# A helical minibinder for ribosomal protein bS16

The target was bS16, a protein of the small ribosomal subunit, from an Acidobacteriota bacterium. Its binding site spanned a helix, the adjoining strands and several loops, some rich in lysine and arginine.

Target sequence: MMLAISLMRMGAKKKPFYRVVVKEKRSKRDGKYLENVGTYNPMTNPAEVDLNHERVSYWISVGAQPTETVASLIKHNPAQTEEEKAEALEARAAKAEAEKTAKAEAKRAEADARKTEAEKAEVEKAEAARIEAEKAEAEKAETENAEETKAEETAPDEAKSEETESEASV

Starting binder, 68 residues: SEELERKIRETYRYMMTFEEIQGLMFKEYLEEAEEFGGIDEDEVEEFKENFYEVFNEYLDEYLALLAQ

The predicted pose of the binder on its target:
Amino acid sequence: MMLAISLMRMGAKKKPFYRVVVKEKRSKRDGKYLENVGTYNPMTNPAEVDLNHERVSYWISVGAQPTETVASLIKHNPAQTEEEKAEALEARAAKAEAEKTAKAEAKRAEADARKTEAEKAEVEKAEAARIEAEKAEAEKAETENAEETKAEETAPDEAKSEETESEASV
Amino acid sequence: SEELERKIRETYRYMMTFEEIQGLMFKEYLEEAEEFGGIDEDEVEEFKENFYEVFNEYLDEYLALLAQ
């Protein structure tokens, strides 16, 4: 059985993304594979290459043949030294901590925004209640004025009614 | 400055590595297509479009660094 290490196209049209895979040499380019040993994203600047060098070395040692493309990827992205591994590990840890901090800050900012919106809504509710109370007080005052006017109007009408009955007697 | 010179060298290296890898991918596509059924012109156009989109970004950055 002849094995190859080759690129498998993933990703949408105009957004290529590749897996580095171990597969049977004569199988279709984008078909079944035995193991995913890395990724290649050409659309970033710089291009992102992630190779599992231990697994790549193993498969090569048992006879898998990298394509010219994969060989070039390996050449341009060698396994890191112990110092480079330590630096990369520190950088990864720092990035993870920064992402954790950014997520916490975003969550806090969202919570602060909700609190501000709740406070704004409460102020608007209180203002609406005050306006409603003021309207009710004005309406009550208007009703009292109308009732007083109606009582005075009714009294003259009753006097007119008495006068009207008196005239008819006459 | 030493940092500017480093960025120039890095940008050039990334640009040339990208070109090399894309060239190899296209060569391998052509070899497979010859063996298994012929060239798909839509796929050729996609290779070209993706190549120039990315290569031109590298080139623009490289030229901008040289202009500093």

The binder's first helix lay along target Glu68 to His76 and reached the strand residues Leu7, Tyr18 and Tyr40. Its second helix faced target Arg9 and the loops around Lys14 and Asn45. All structures and effects on binding described here were predicted by computation rather than measured. Each design was compared with the best so far, called the parent sequence.

## The first helix and its neighbours

Design 1 introduced T17I, Q22W and I39V, and predicted affinity rose. Binder Trp22 kept glutamine's hydrogen bond to target Tyr40 and added packing against Pro42, which binder Phe18 largely gave up. Like threonine, Ile17 rested on target His76, while position 39 remained outside the interface. Greater nonpolar burial may have helped, although no mutation was isolated. All three were carried forward.

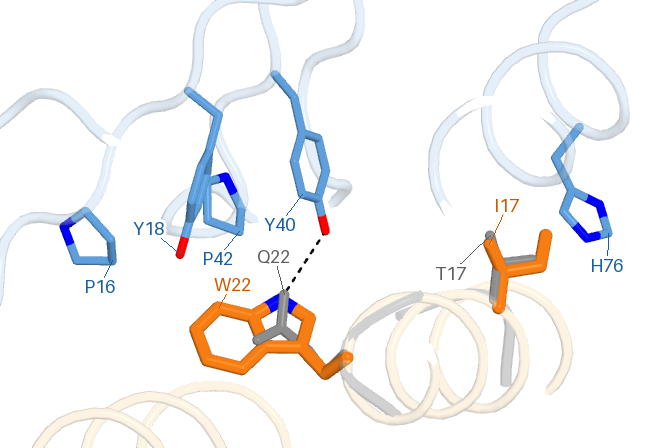
Q22W and T17I near target Tyr40, Pro42 and His76, with old side chains gray, new ones orange and target residues blue. Here and below, any dashes link polar atoms that lie close in one sampled model; the text follows the consensus of the predictions, so the two can differ.

Design 2, with Y14F, L24W and E46I, was predicted to be neutral and was not kept. The new aromatic residues preserved the earlier packing. Binder Ile46 still touched target Lys13 but lost the salt bridge to Arg9 and the hydrogen bond to the Lys14 backbone. Binder Lys27 also lost its salt bridge to target Glu68. These polar contacts were apparently dispensable, or their loss was offset.

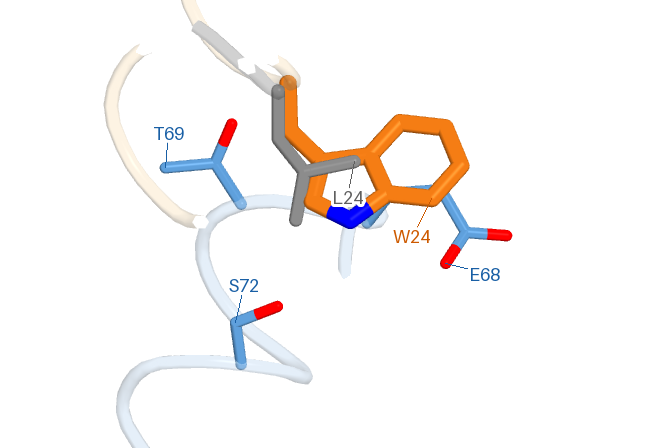
L24W beside target Glu68, Thr69 and Ser72.

In design 3, I17Y, F18Y and E49L lowered predicted affinity. Binder Tyr17 formed hydrogen bonds to target Ser72 and His76, and binder Tyr18 leaned on target Pro42. However, binder Glu20 released target Ser72, and Trp22 released target Tyr40 and Pro42. The new contacts may have displaced more useful ones.

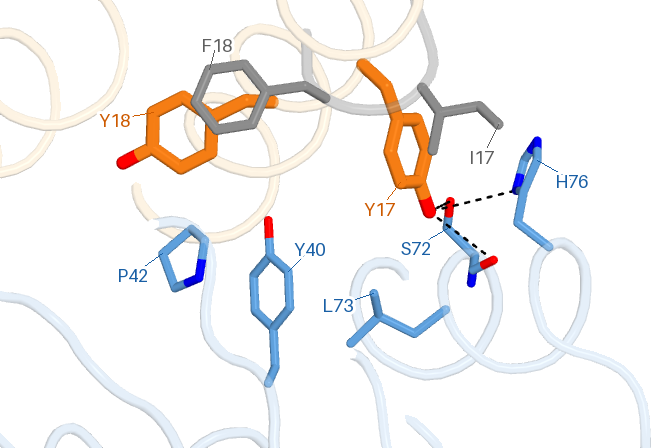
I17Y and F18Y with target Tyr40, Pro42, Ser72 and His76.

Design 4 combined K27H, E28I and Y29W and was predicted to be strongly deleterious. No reliable bound arrangement emerged. In the parent sequence, Lys27 paired with target Glu68, and Glu28 hydrogen-bonded to the backbone of target Glu68 and Thr69. Carboxylates suit the exposed amides at the start of a helix, a role isoleucine cannot fill.

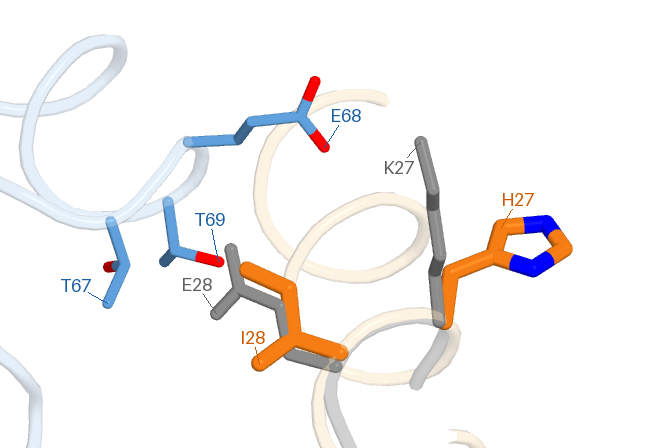
E28I and K27H, laid onto the parent's pose, near target Thr67, Glu68 and Thr69.

With Y14R, E20Y and E53Y in design 5, predicted affinity fell. Binder position 14 traded packing on target Pro46 for a hydrogen bond to Asn45, and Tyr20 lacked glutamate's bonds to target Ser72 and His76. Binder Trp22 and Tyr58 also lost hydrogen bonds, so the cost was probably distributed.

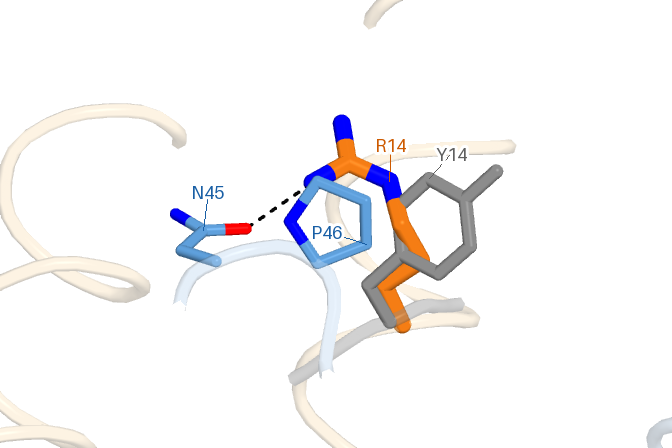
Y14R beside target Asn45 and Pro46.

## The charged patches and adjoining loops

Design 6 carried L24D, Y29Q and E46K, and predicted affinity fell sharply. The binder could not be placed with confidence. Judging from the parent, Asp24 would have faced target Glu68 and Lys46 would have faced target Arg9, suggesting repulsion at both patches.

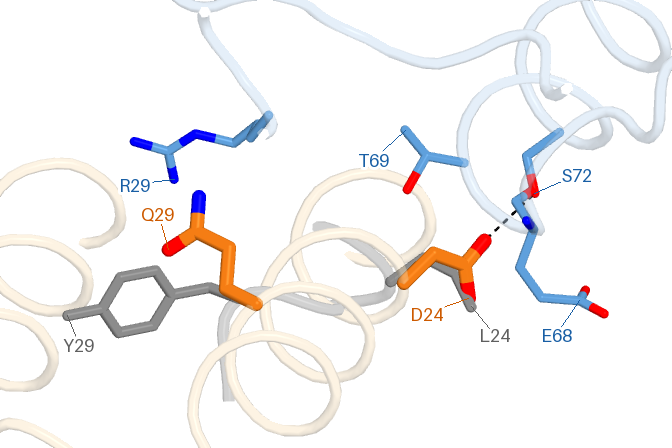
L24D and Y29Q with target Arg29, Glu68, Thr69 and Ser72.

The mutations of design 7, E28V, E46R and E61D, were together predicted to be deleterious. Binder Val28 lost the hydrogen bonds at the start of the target helix, and Arg46 set a positive charge beside target Arg9 in place of a salt bridge. Either could explain the decline. Binder Asp61 retained the bond to target Asn45.

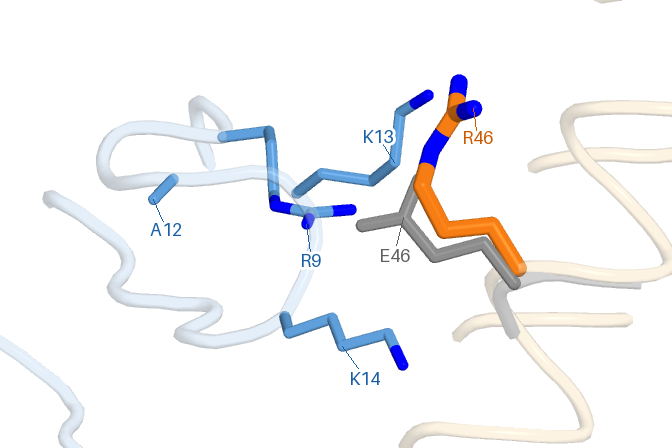
E46R near target Arg9, Lys13 and Lys14.

Design 8, comprising E32D, F36Y and V39I, left predicted affinity about level and was not adopted. The shorter binder Asp32 lost glutamate's salt bridge and hydrogen bond to target Arg29, while the other two residues made no lasting contact. Exposed ion pairs often contribute little because water competes for them, as may have happened here.

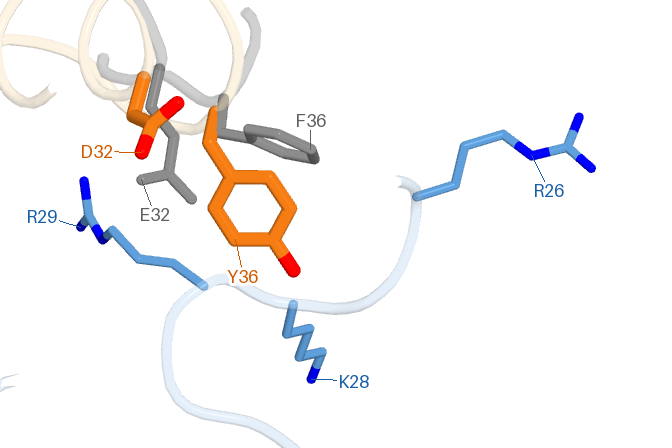
E32D and F36Y with target Arg26, Lys28 and Arg29.

For design 9, L24V, N50Y and V54L brought a fall in predicted affinity. Binder Tyr50 gained hydrogen bonds to the backbone of target Lys13 and Lys14, and Leu54 reached target Pro42. Val24 kept leucine's partners, but neighbouring Met25 lost its packing against target Leu7 and Thr69. Gains at the loops may have come at the expense of the central fit.

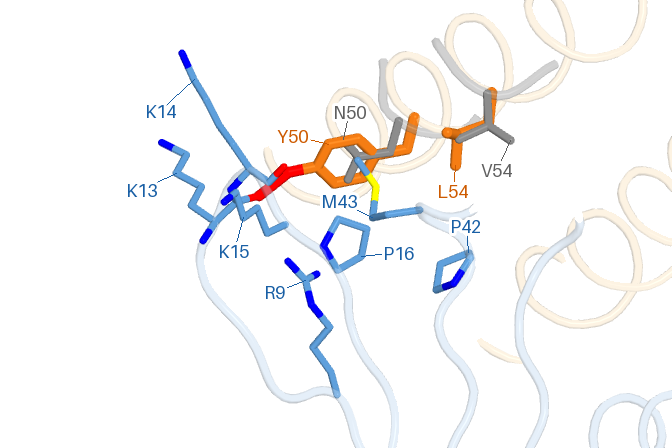
N50Y and V54L with target Lys13, Lys14, Pro16, Pro42 and Met43.

Design 10 contained K27A, E28Y and N50H, a set predicted to be highly deleterious. Binder Ala27 could not pair with target Glu68, and Tyr28 lay against target Arg29 and Thr67 instead of bonding to the helix backbone. A new bond from binder His50 to the backbone of target Lys14 evidently did not compensate.

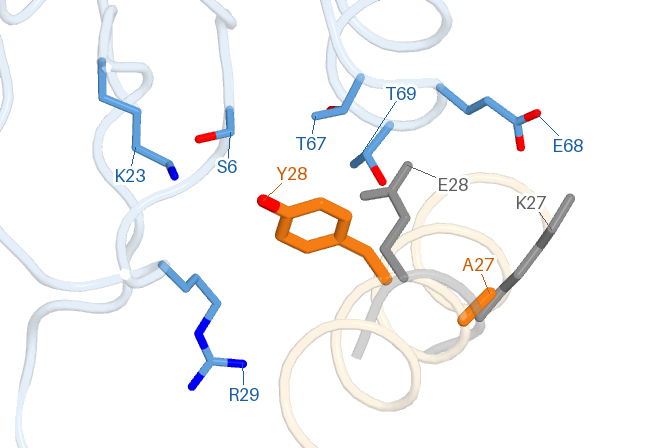
E28Y and K27A near target Arg29, Thr67, Glu68 and Thr69.

When design 11 introduced I17V, L24D and F36L, predicted affinity fell steeply. Binder Val17 still met target His76, and position 36 had little contact to lose. Binder Asp24 gained a hydrogen bond to target Ser72 but placed negative charge beside Glu68, where leucine had packed. Repulsion and the cost of dehydrating a carboxylate were plausible causes.

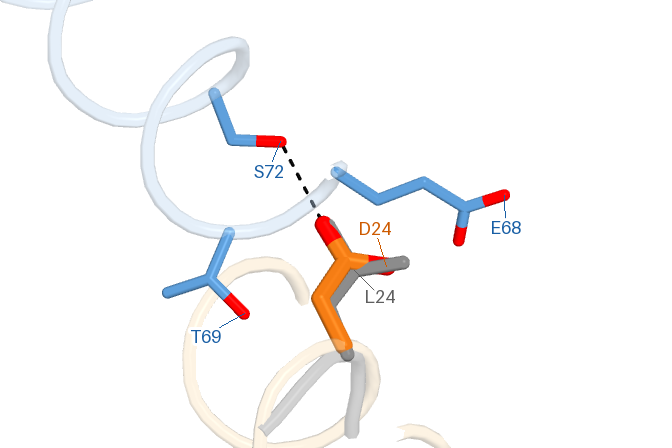
L24D beside target Glu68, Thr69 and Ser72.

Design 12, with F18Y, N50S and E61L, was predicted to be strongly deleterious. Binder Ser50 stayed against target Pro16, but Leu61 lost the bond to target Asn45. As in design 3, binder Tyr18 contacted target Pro42 while Trp22 lost its bond to target Tyr40. These modest changes did not readily explain so large an effect.

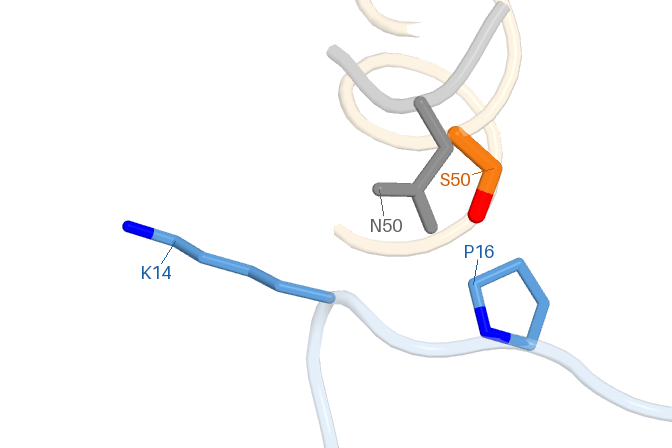
N50S beside target Lys14 and Pro16.

In design 13, Y14K, I17Y and E28L produced a large fall in predicted affinity. The modelled complex was too uncertain to interpret. Leucine could not have reproduced the side-chain hydrogen bonds of binder Glu28, and Lys14 removed a ring that had rested on target Pro46.

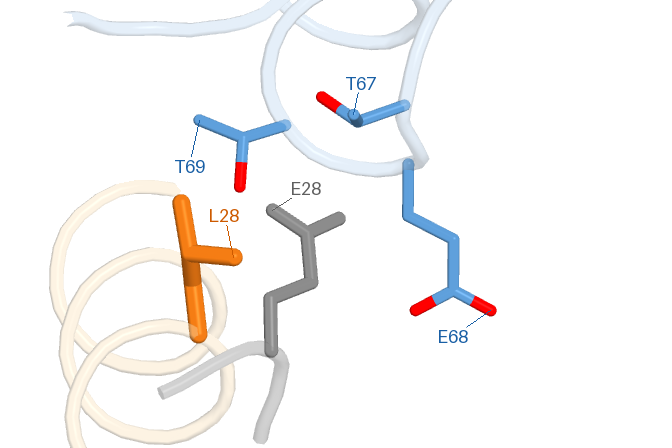
E28L near target Thr67, Glu68 and Thr69.

## The hydrophobic centre and its rim

Design 14 made the mutations I21T, M25F and F36Y, and predicted affinity fell greatly. Binder Thr21 hydrogen-bonded to target Ser72 but offered less nonpolar surface to Tyr40 and Leu73. Binder Phe25 kept methionine's partners, while Trp22 gained contact with target Tyr18 and lost its bond to Tyr40. The centre may have been sensitive to both polarity and shape.

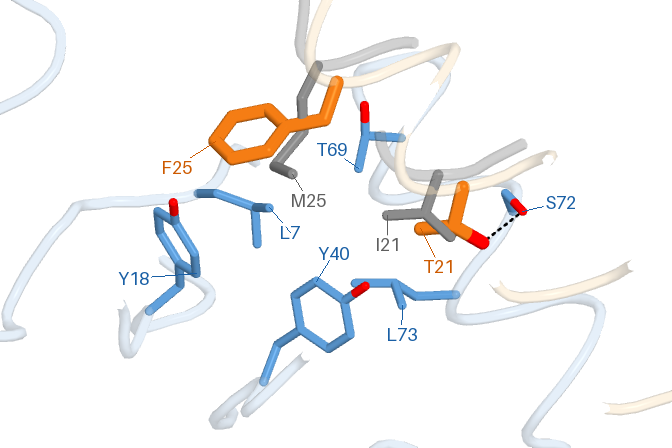
M25F and I21T among target Leu7, Tyr18, Tyr40, Ser72 and Leu73.

Design 15 joined M25F with Y29D and E57S and was predicted to be deleterious. Binder positions 29 and 57 had only grazed the target. Phe25 no longer packed against target Thr69, and binder Trp22 lost target Tyr40 and Pro42. A rigid ring perhaps fitted less well than flexible methionine.

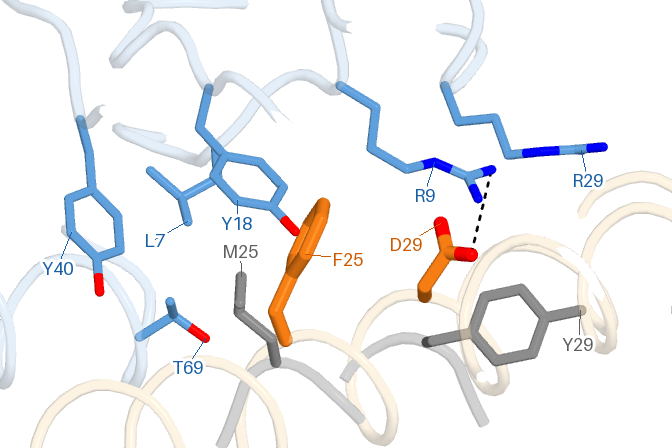
M25F and Y29D with target Leu7, Tyr18, Arg29 and Thr69.

Design 16 combined R13E, E46D and E61K and was predicted to be beneficial. Binder Asp46 preserved glutamate's contacts with target Arg9, Lys13 and Lys14, and binder Asn50 gained packing on that same Lys14. Binder Glu13 made no stable contact, and Lys61 gave up the bond to target Asn45. The shorter acid may have held its partners at a lower cost in flexibility, but the contacts did not settle the cause. This design became the parent sequence.

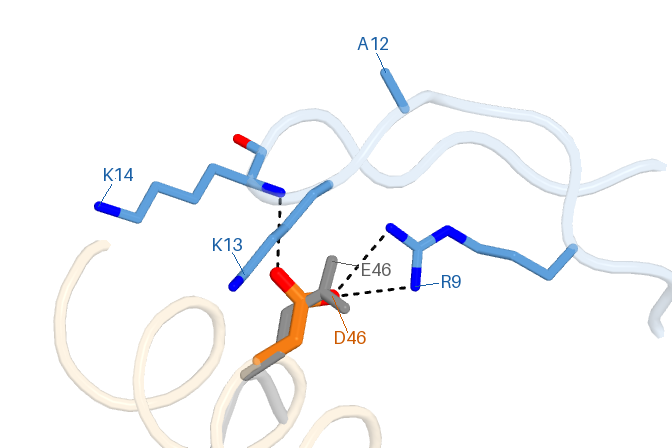
E46D near target Arg9, Lys13 and Lys14.

With I21L, M25N and E28A in design 17, predicted affinity fell. Binder Leu21 retained isoleucine's partners, but Asn25 exchanged hydrophobic packing for a hydrogen bond to target Tyr18, and Ala28 lost hold of the target helix. Binder Trp22 also lost its contacts. New salt bridges from binder Glu43 and Glu49 apparently did not make up the difference.

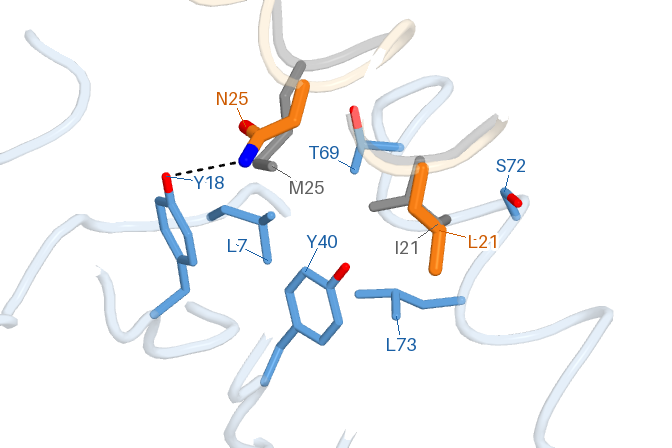
I21L and M25N among target Leu7, Tyr18, Tyr40, Thr69 and Leu73.

## The interface as a whole

Design 16 was the best overall, with predicted affinity far above that of the starting binder. It carried R13E, T17I, Q22W, I39V, E46D and E61K.

Final sequence: SEELERKIRETYEYMMIFEEIWGLMFKEYLEEAEEFGGVDEDEVEDFKENFYEVFNEYLDKYLALLAQ

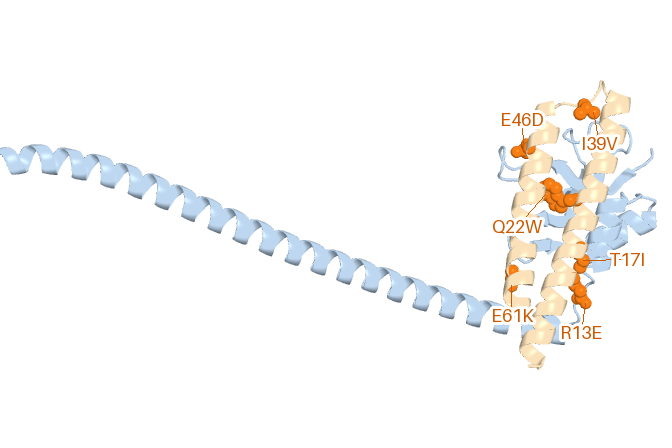
The final complex, with the target pale blue, the binder pale orange and side chains that differ from the start as orange spheres.

Because mutations came in groups, preferences at single positions remained inferences. On the binder's first helix, the predictions favored a nonpolar face: Ile17 on target His76, Ile21 on target Tyr40 and Leu73, an uncharged residue at 24, and flexible Met25 on target Leu7 and Tyr18. They also favored Trp22, which packed against target Pro16 and Pro42 and whose hydrogen bond to Tyr40 vanished in many deleterious designs. Binder Glu28 appeared to cap the target helix, and every design that replaced it had lower predicted affinity.

At the loops, the favored binder placed aromatic residues 14 and 58 against target Pro46, Asn50 against target Pro16, and Val54 against target Met43. Binder Asp46 paired with target Arg9, although isoleucine was tolerated there in one combination. The predictions argued against a positive charge at binder position 46, aspartate at 24, polar residues at 21 or 25, phenylalanine at 25, and new peripheral contacts made at the expense of the centre.